Q: How does a binder hold a surface where exposed nonpolar side chains lie among charges of both signs? The target is a bacterial DUF1330 domain-containing protein.

Its sequence is: MTAYIISRVSISDRQAMTGYMADAPESVHAYGGEYLVRTGDITALEGDAAYERVVVVKFPDRDKALAWYHSDEYRALRDVRWRSAEAHIICVPGEEG

The starting minibinder is: MSEKERRLEEARKRAENQMKNVMHYVINDPLSRLEVRMAFDHLIRKAKKRYTPKEFEAYKKIAEEYLKIIMELAKEVEEELAAAQ

Backbone model:
């Protein structure tokens, strides 16, 4: 079953985040992930959500999404993001086809 | 294709993919020229540790070609944003 990682990110240290942003796509692709959304062009419709970027990554299944998130490859990148941004990240299932 | 040629082509393709990712951010985030330089320097430093000297030069050549294009794009985006003020 397809899974999606959905992230809302507010960057506090853009210089540190440039390394993360340059490196992260390769780690995602290594686990079969595909970026569906990766943008800062956000139109607010309702709510008090303050975020700079939204990222949606499609993975073949939840196991691949979680394996990516917990991988050694992503762990080092996650540490950079933790000190350079605030993020709310969830993993959700897709619809069955 | 020999193993050495395959590794060189892999390095070139990786450089292309990573620099296209940086170009995406110039359009969509956007990154400033300073931030593009920082991302590029980060990628070069890691590639130098990853590759043999010959593979690194193949990587670097492609990455530098993209950097030239991306820096011009970043300049244009910066000027457009400034003009929209």
């Amino acid at each position: 079953m397809t899974a999606y990682i959905i992230s809302r990110v507010s960057i506090s240290d853009r210089q540190a985040m440039t390394g993360y942003m340059a490196d992260a796509p390769e780690s995602v692709h290594a686990y079969g992930g595909e970026y569906l959304v990766r943008t800062g062009d956000i139109t607010a419709l309702e709510g008090d959500a303050a975020y700079e970027r939204v990222v949606v990554v499609k993975f073949p299944d939840r196991d691949k999404a979680l394996a990516w998130y917990h991988s050694d490859e992503y762990r080092a990148l996650r540490d950079v993001r933790w000190r350079s941004a605030e993020a709310h990240i969830i993993c959700v299932p897709g619809e069955e086809g | 294709m020999s193993e050495k040629e395959r590794r060189l082509e892999e390095a070139r393709k990786r450089a292309e993919n990573q620099m296209k990712n940086v170009m995406h951010y110039v359009i969509n985030d956007p990154l400033s020229r300073l931030e593009v330089r920082m991302a590029f320097d980060h990628l070069i430093r890691k590639a130098k540790k990853r590759y043999t000297p010959k593979e690194f030069e193949a990587y670097k050549k492609i990455a530098e070609e993209y950097l030239k294009i991306i820096m011009e794009l970043a300049k244009e985006v910066e000027e457009e944003l400034a003009a929209a003020q």

A: It has to cover the nonpolar parts while giving any buried charges a partner. Here two binder helices meet a helical stretch of the target, from R14 to E26, and the nearby strand residues R38 and R53. All structures and effects are computational, with each outcome decided by a prediction of the interface and none by experiment.

Q: The first mutant changes N to E at position 28, in the binder's first helix, where N28 only grazes target R38, T39 and G40. What happens?

A: It ranks about level with the start, which remains the running best. E28 is just as loosely engaged, so its charge apparently finds no useful partner.

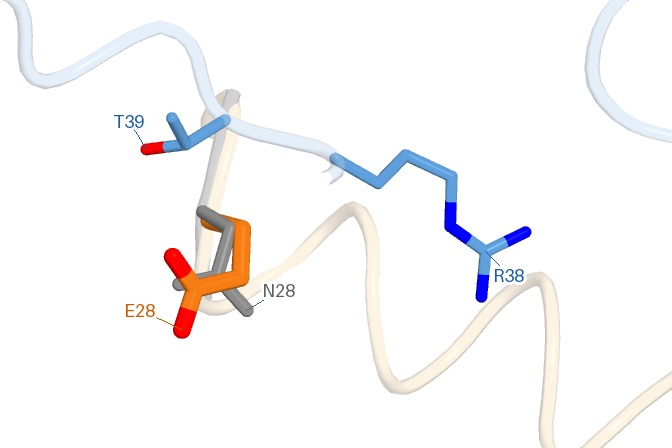
N to E at position 28 near target R38 and T39, with the old side chain gray, the new one orange and target residues blue. In every panel, a dashed line is a polar contact in that particular model; the discussion ignores those that don't recur across predictions.

Q: In the second helix, binder A39 lightly brushes target T18 and A22. What about A to R at position 39?

A: Binding is predicted to suffer. R39 rests against target T18 and M21, but binder Y25 and P30 each lose a hydrogen bond, and binder D29 loses its salt bridge to target R14. A long, charged side chain here probably disturbs the surrounding fit.

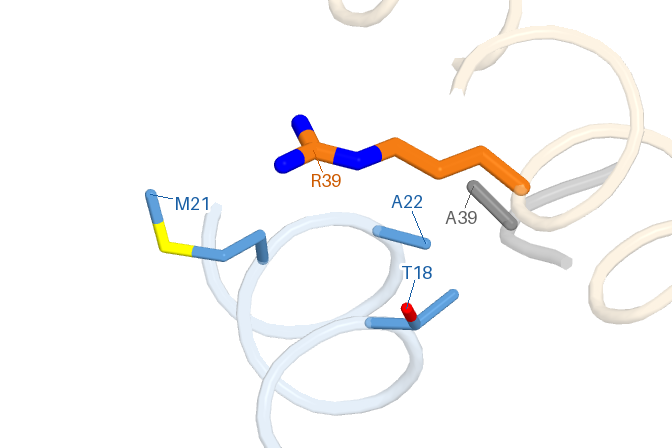
A to R at position 39, with target T18, M21 and A22.

Q: Further along that helix, binder K46 lies against target D23 and forms a salt bridge with it. How does K to L at position 46 fare?

A: It ranks far worse, and no reliable bound arrangement emerges. Leucine cannot pair with a carboxylate, which suggests that this charge pair helps anchor the binder.

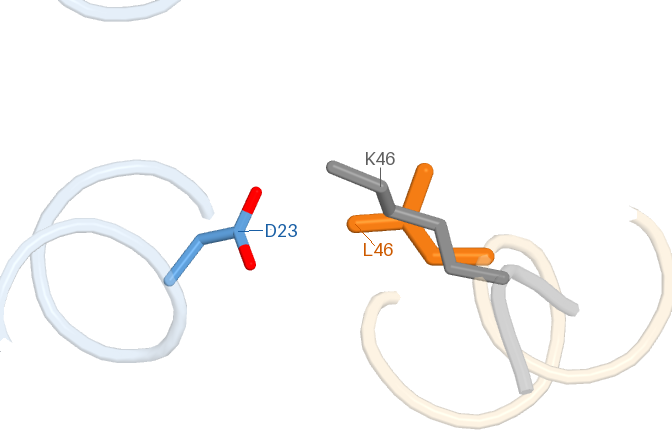
K to L at position 46, with target D23.

Q: Back at binder N28, with its faint contacts to target R38, T39 and G40, what does N to Q at position 28 do?

A: The ranking hardly moves, and N28 stays. Q28 hydrogen bonds to target T39, and its backbone bonds to that of G40. Exposed hydrogen bonds may gain little because they replace bonds to water.

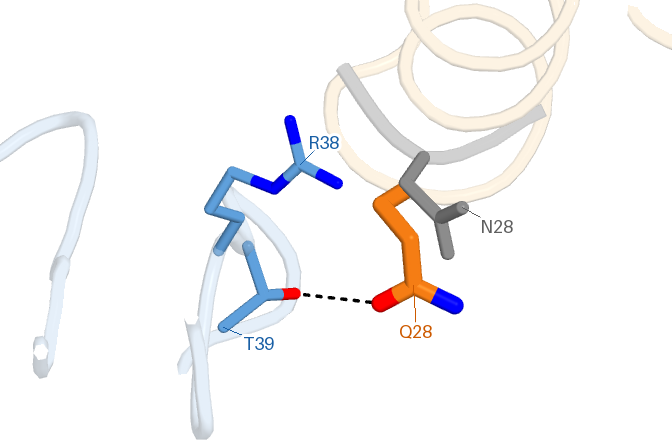
N to Q at position 28, with target R38 and T39.

Q: And A to G at position 39, removing the methyl group that skims target T18 and A22?

A: This is predicted to impair binding severely, leaving no trustworthy model of the complex. Glycine offers no side chain for packing and tends to destabilize helices, and either could contribute.

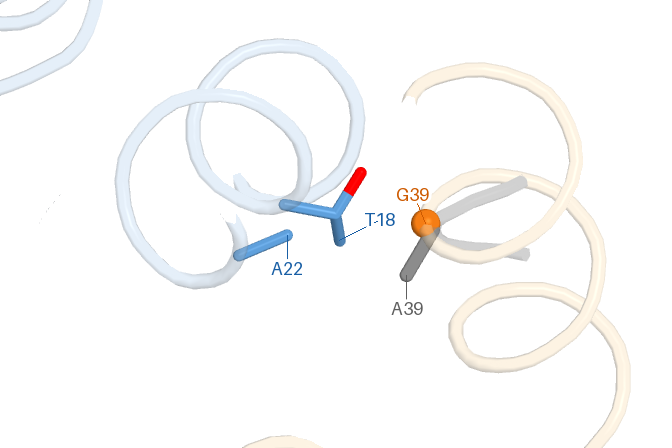
A to G at position 39, with target T18 and A22.

Q: Binder Y25, in the first helix, nestles against target M21 and R38 and hydrogen bonds to the M21 backbone. What follows from Y to K at position 25?

A: The mutant ranks worse. K25 still touches M21, but the ring and hydrogen bond are gone, and its positive charge sits near target R38 and R53, where repulsion likely adds to the cost.

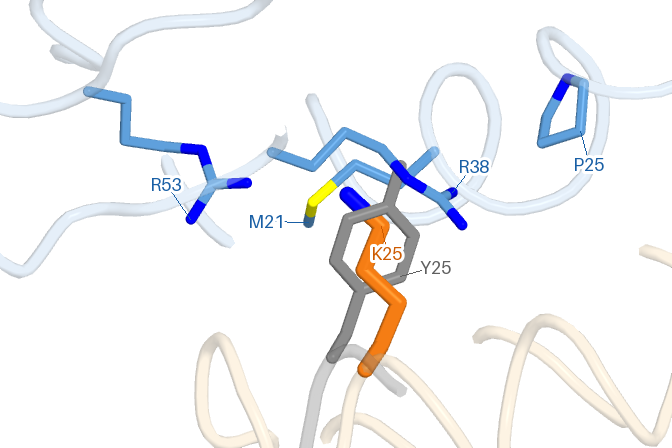
Y to K at position 25, with target M21, P25, R38 and R53.

Q: Suppose the same tyrosine, bonded to target M21 and lying against R38, takes an uncharged substitution, Y to V at position 25?

A: That also ranks below the running best. V25 scarcely reaches M21 or R38, so lost packing and the missing hydrogen bond seem costly even without repulsion.

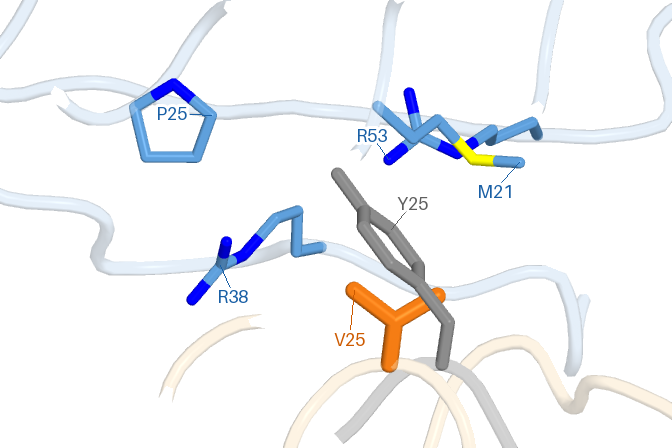
Y to V at position 25, with target M21, P25, R38 and R53.

Q: What of A to M at position 39, where the binder's alanine makes only glancing contact with target T18 and A22?

A: It is predicted to improve binding and becomes the running best. M39 packs against both residues, although binder E35 stops packing against target R14. Flexible, uncharged methionine plausibly fills space that alanine leaves open, without the disruption seen with arginine.

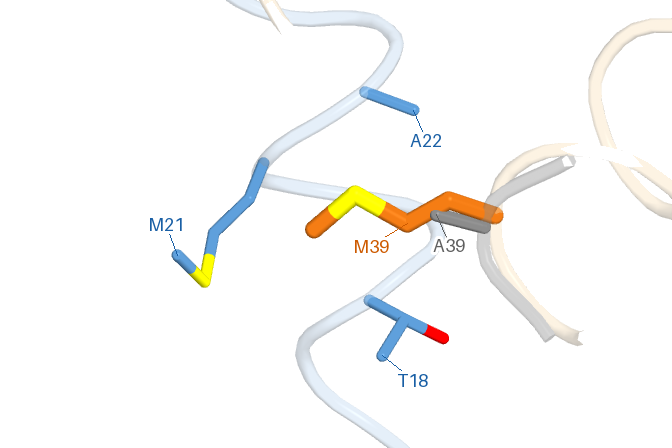
A to M at position 39, with target T18, M21 and A22.

Q: With M39 carried forward, the next substitution is R to K at position 14. Binder R14, in the first helix, forms a salt bridge with target E26. Are the two bases interchangeable?

A: Lysine ranks worse. K14 keeps the salt bridge, and binder H24 even gains a hydrogen bond to target R38, so the contacts do not explain the drop. Arginine's broader charged group may simply suit E26 better.

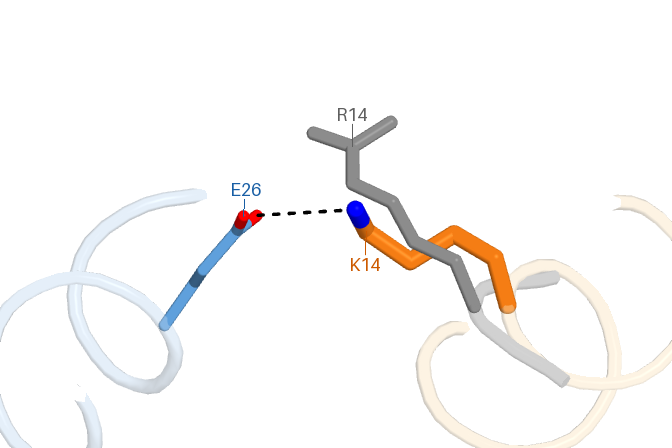
R to K at position 14, with target E26.

Q: Binder L43, in the second helix, sits against target A22. How does L to F at position 43 compare?

A: The two rank about equally, so leucine stays. F43 covers the same alanine, while binder N21 loses its hydrogen bond to the target M21 backbone. The larger ring appears to find nothing more to hold.

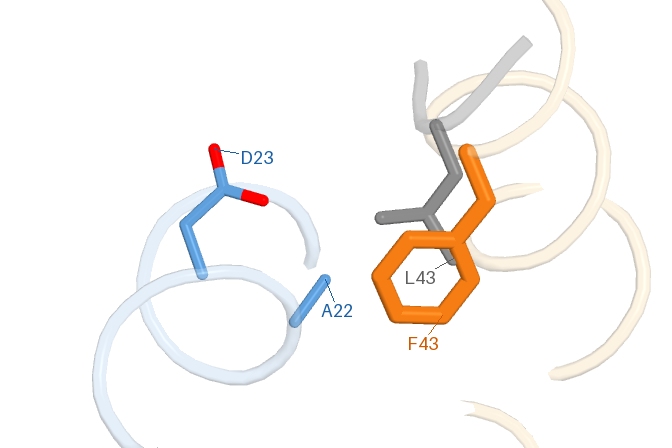
L to F at position 43, with target A22 and D23.

Q: Binder M39 packs against target T18 and A22. What comes of M to F at position 39?

A: Predicted binding weakens. F39 touches both and reaches target M21 too, but binder E35 loses its packing against T18. The rigid ring may crowd a space to which methionine can adapt.

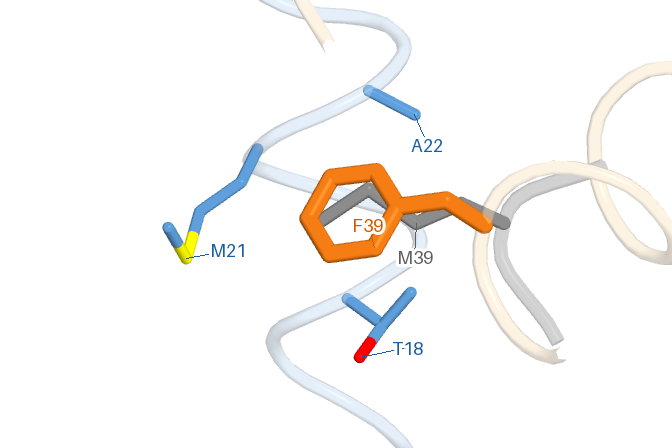
M to F at position 39, with target T18, M21 and A22.

Q: In the first helix, binder H24 leans on target R38. What about H to F at position 24?

A: There is no appreciable change, and histidine is kept. F24 leans on R38 too, suggesting that either flat ring can provide this contact.

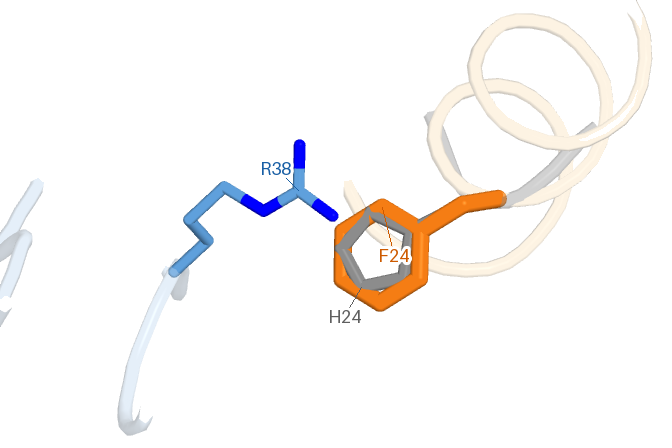
H to F at position 24, with target R38.

Q: Binder K49, in the second helix, has no lasting contact with the target. Does K to A at position 49 matter?

A: The ranking is essentially unchanged, and K49 remains. Alanine makes no stable contact either, consistent with a position outside the interface.

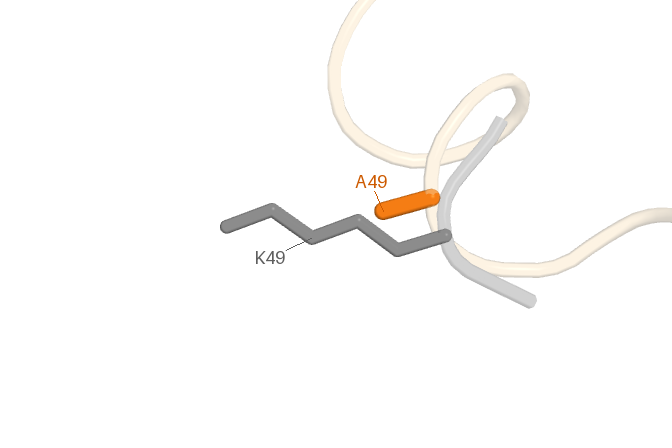
K to A at position 49, with no target residue close enough to be drawn.

Q: In the running best, binder Y25 still packs against target M21 and bonds to its backbone. How does Y to I at position 25 do?

A: It ranks worse. I25 keeps contact with M21, and binder H24 gains a hydrogen bond to target R38, but the bond to the M21 backbone is lost. Like lysine and valine, isoleucine lacks the ring and hydroxyl that this spot seems to favor.

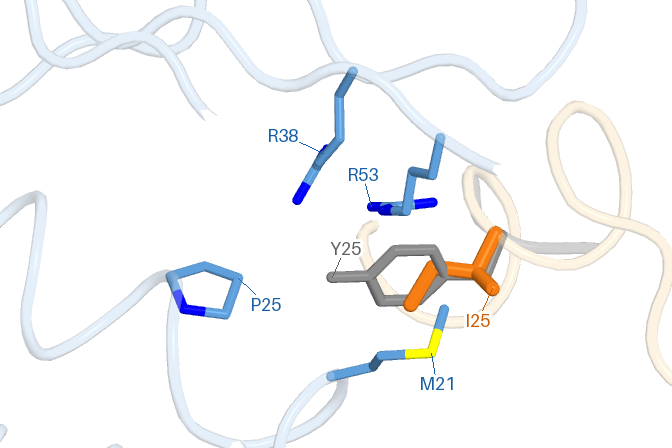
Y to I at position 25, with target M21, P25, R38 and R53.

Q: Binder N21, in the first helix, touches target P25 and hydrogen bonds to target R38 and the M21 backbone. What is the effect of N to V at position 21?

A: The substitution is predicted to impair binding. V21 retains the P25 contact but makes neither hydrogen bond, probably leaving polar groups on the target poorly satisfied.

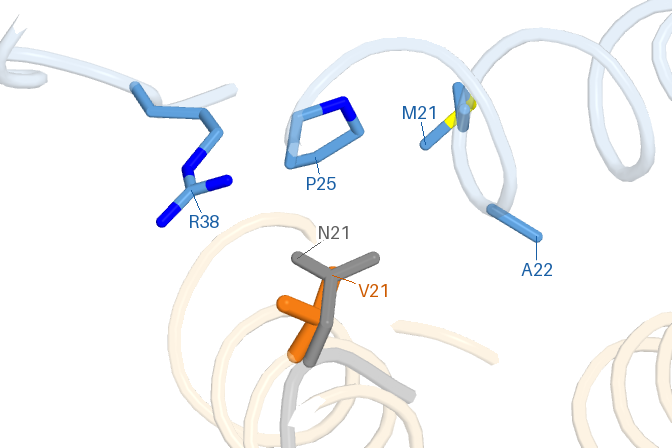
N to V at position 21, with target M21, A22, P25 and R38.

Q: And N to D at position 21, starting from the same contacts with target M21, P25 and R38?

A: This mutant ranks better and takes over as the running best. D21 still packs against P25 and gives up the bond to the M21 backbone, but it forms a salt bridge with R38. Pairing that charge likely outweighs the lost bond.

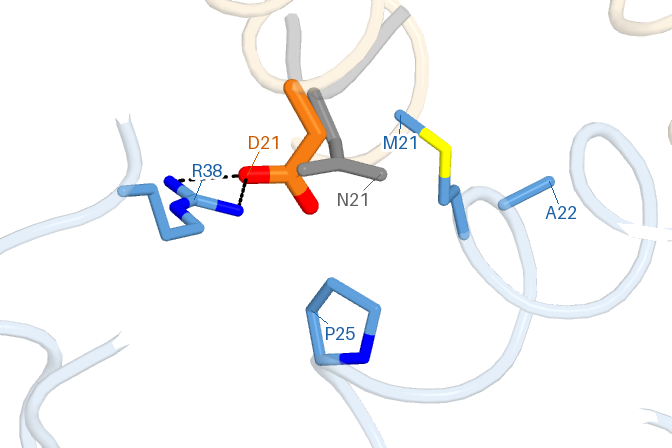
N to D at position 21, with target M21, A22, P25 and R38.

Q: Which design is best overall?

A: The one carrying A to M at position 39 and N to D at position 21. It ranks far better than the start, and its interface is predicted with confidence.

Its sequence is: MSEKERRLEEARKRAENQMKDVMHYVINDPLSRLEVRMMFDHLIRKAKKRYTPKEFEAYKKIAEEYLKIIMELAKEVEEELAAAQ

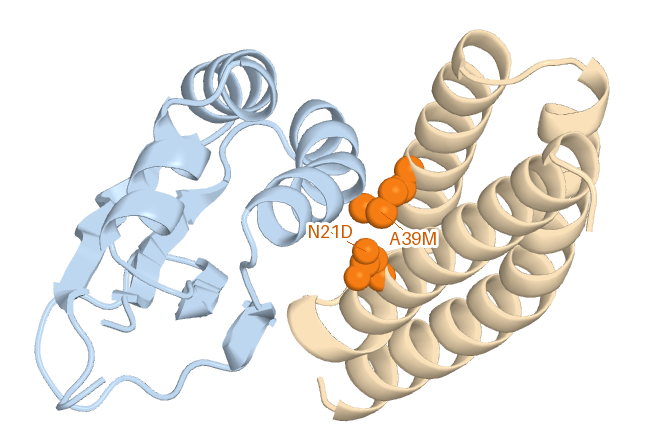
The final complex, with the target pale blue, the binder pale orange and the side chains that differ from the start as orange spheres.

Q: What does this target want from a binder?

A: The predictions favor matched charges around snug packing. On the binder, that means aspartate at 21 for target R38, lysine at 46 for target D23 and arginine at 14 for target E26. Between these, they favor tyrosine at 25, which in the final model hydrogen bonds to both target R38 and the M21 backbone, and flexible methionine at 39 against target T18 and A22.

Binder D29 and E35 also form salt bridges, with target R53 and R14 respectively, and binder H42 hydrogen bonds to target D23, though none is tested by substitution. Binder positions 24, 28, 43 and 49 tolerate the alternatives tried, without gain.

The predictions argue against glycine, arginine or phenylalanine at 39, lysine or branched aliphatic residues at 25, and lysine at 14. They also disfavor trading the polar side chains at 21 and 46 for nonpolar ones.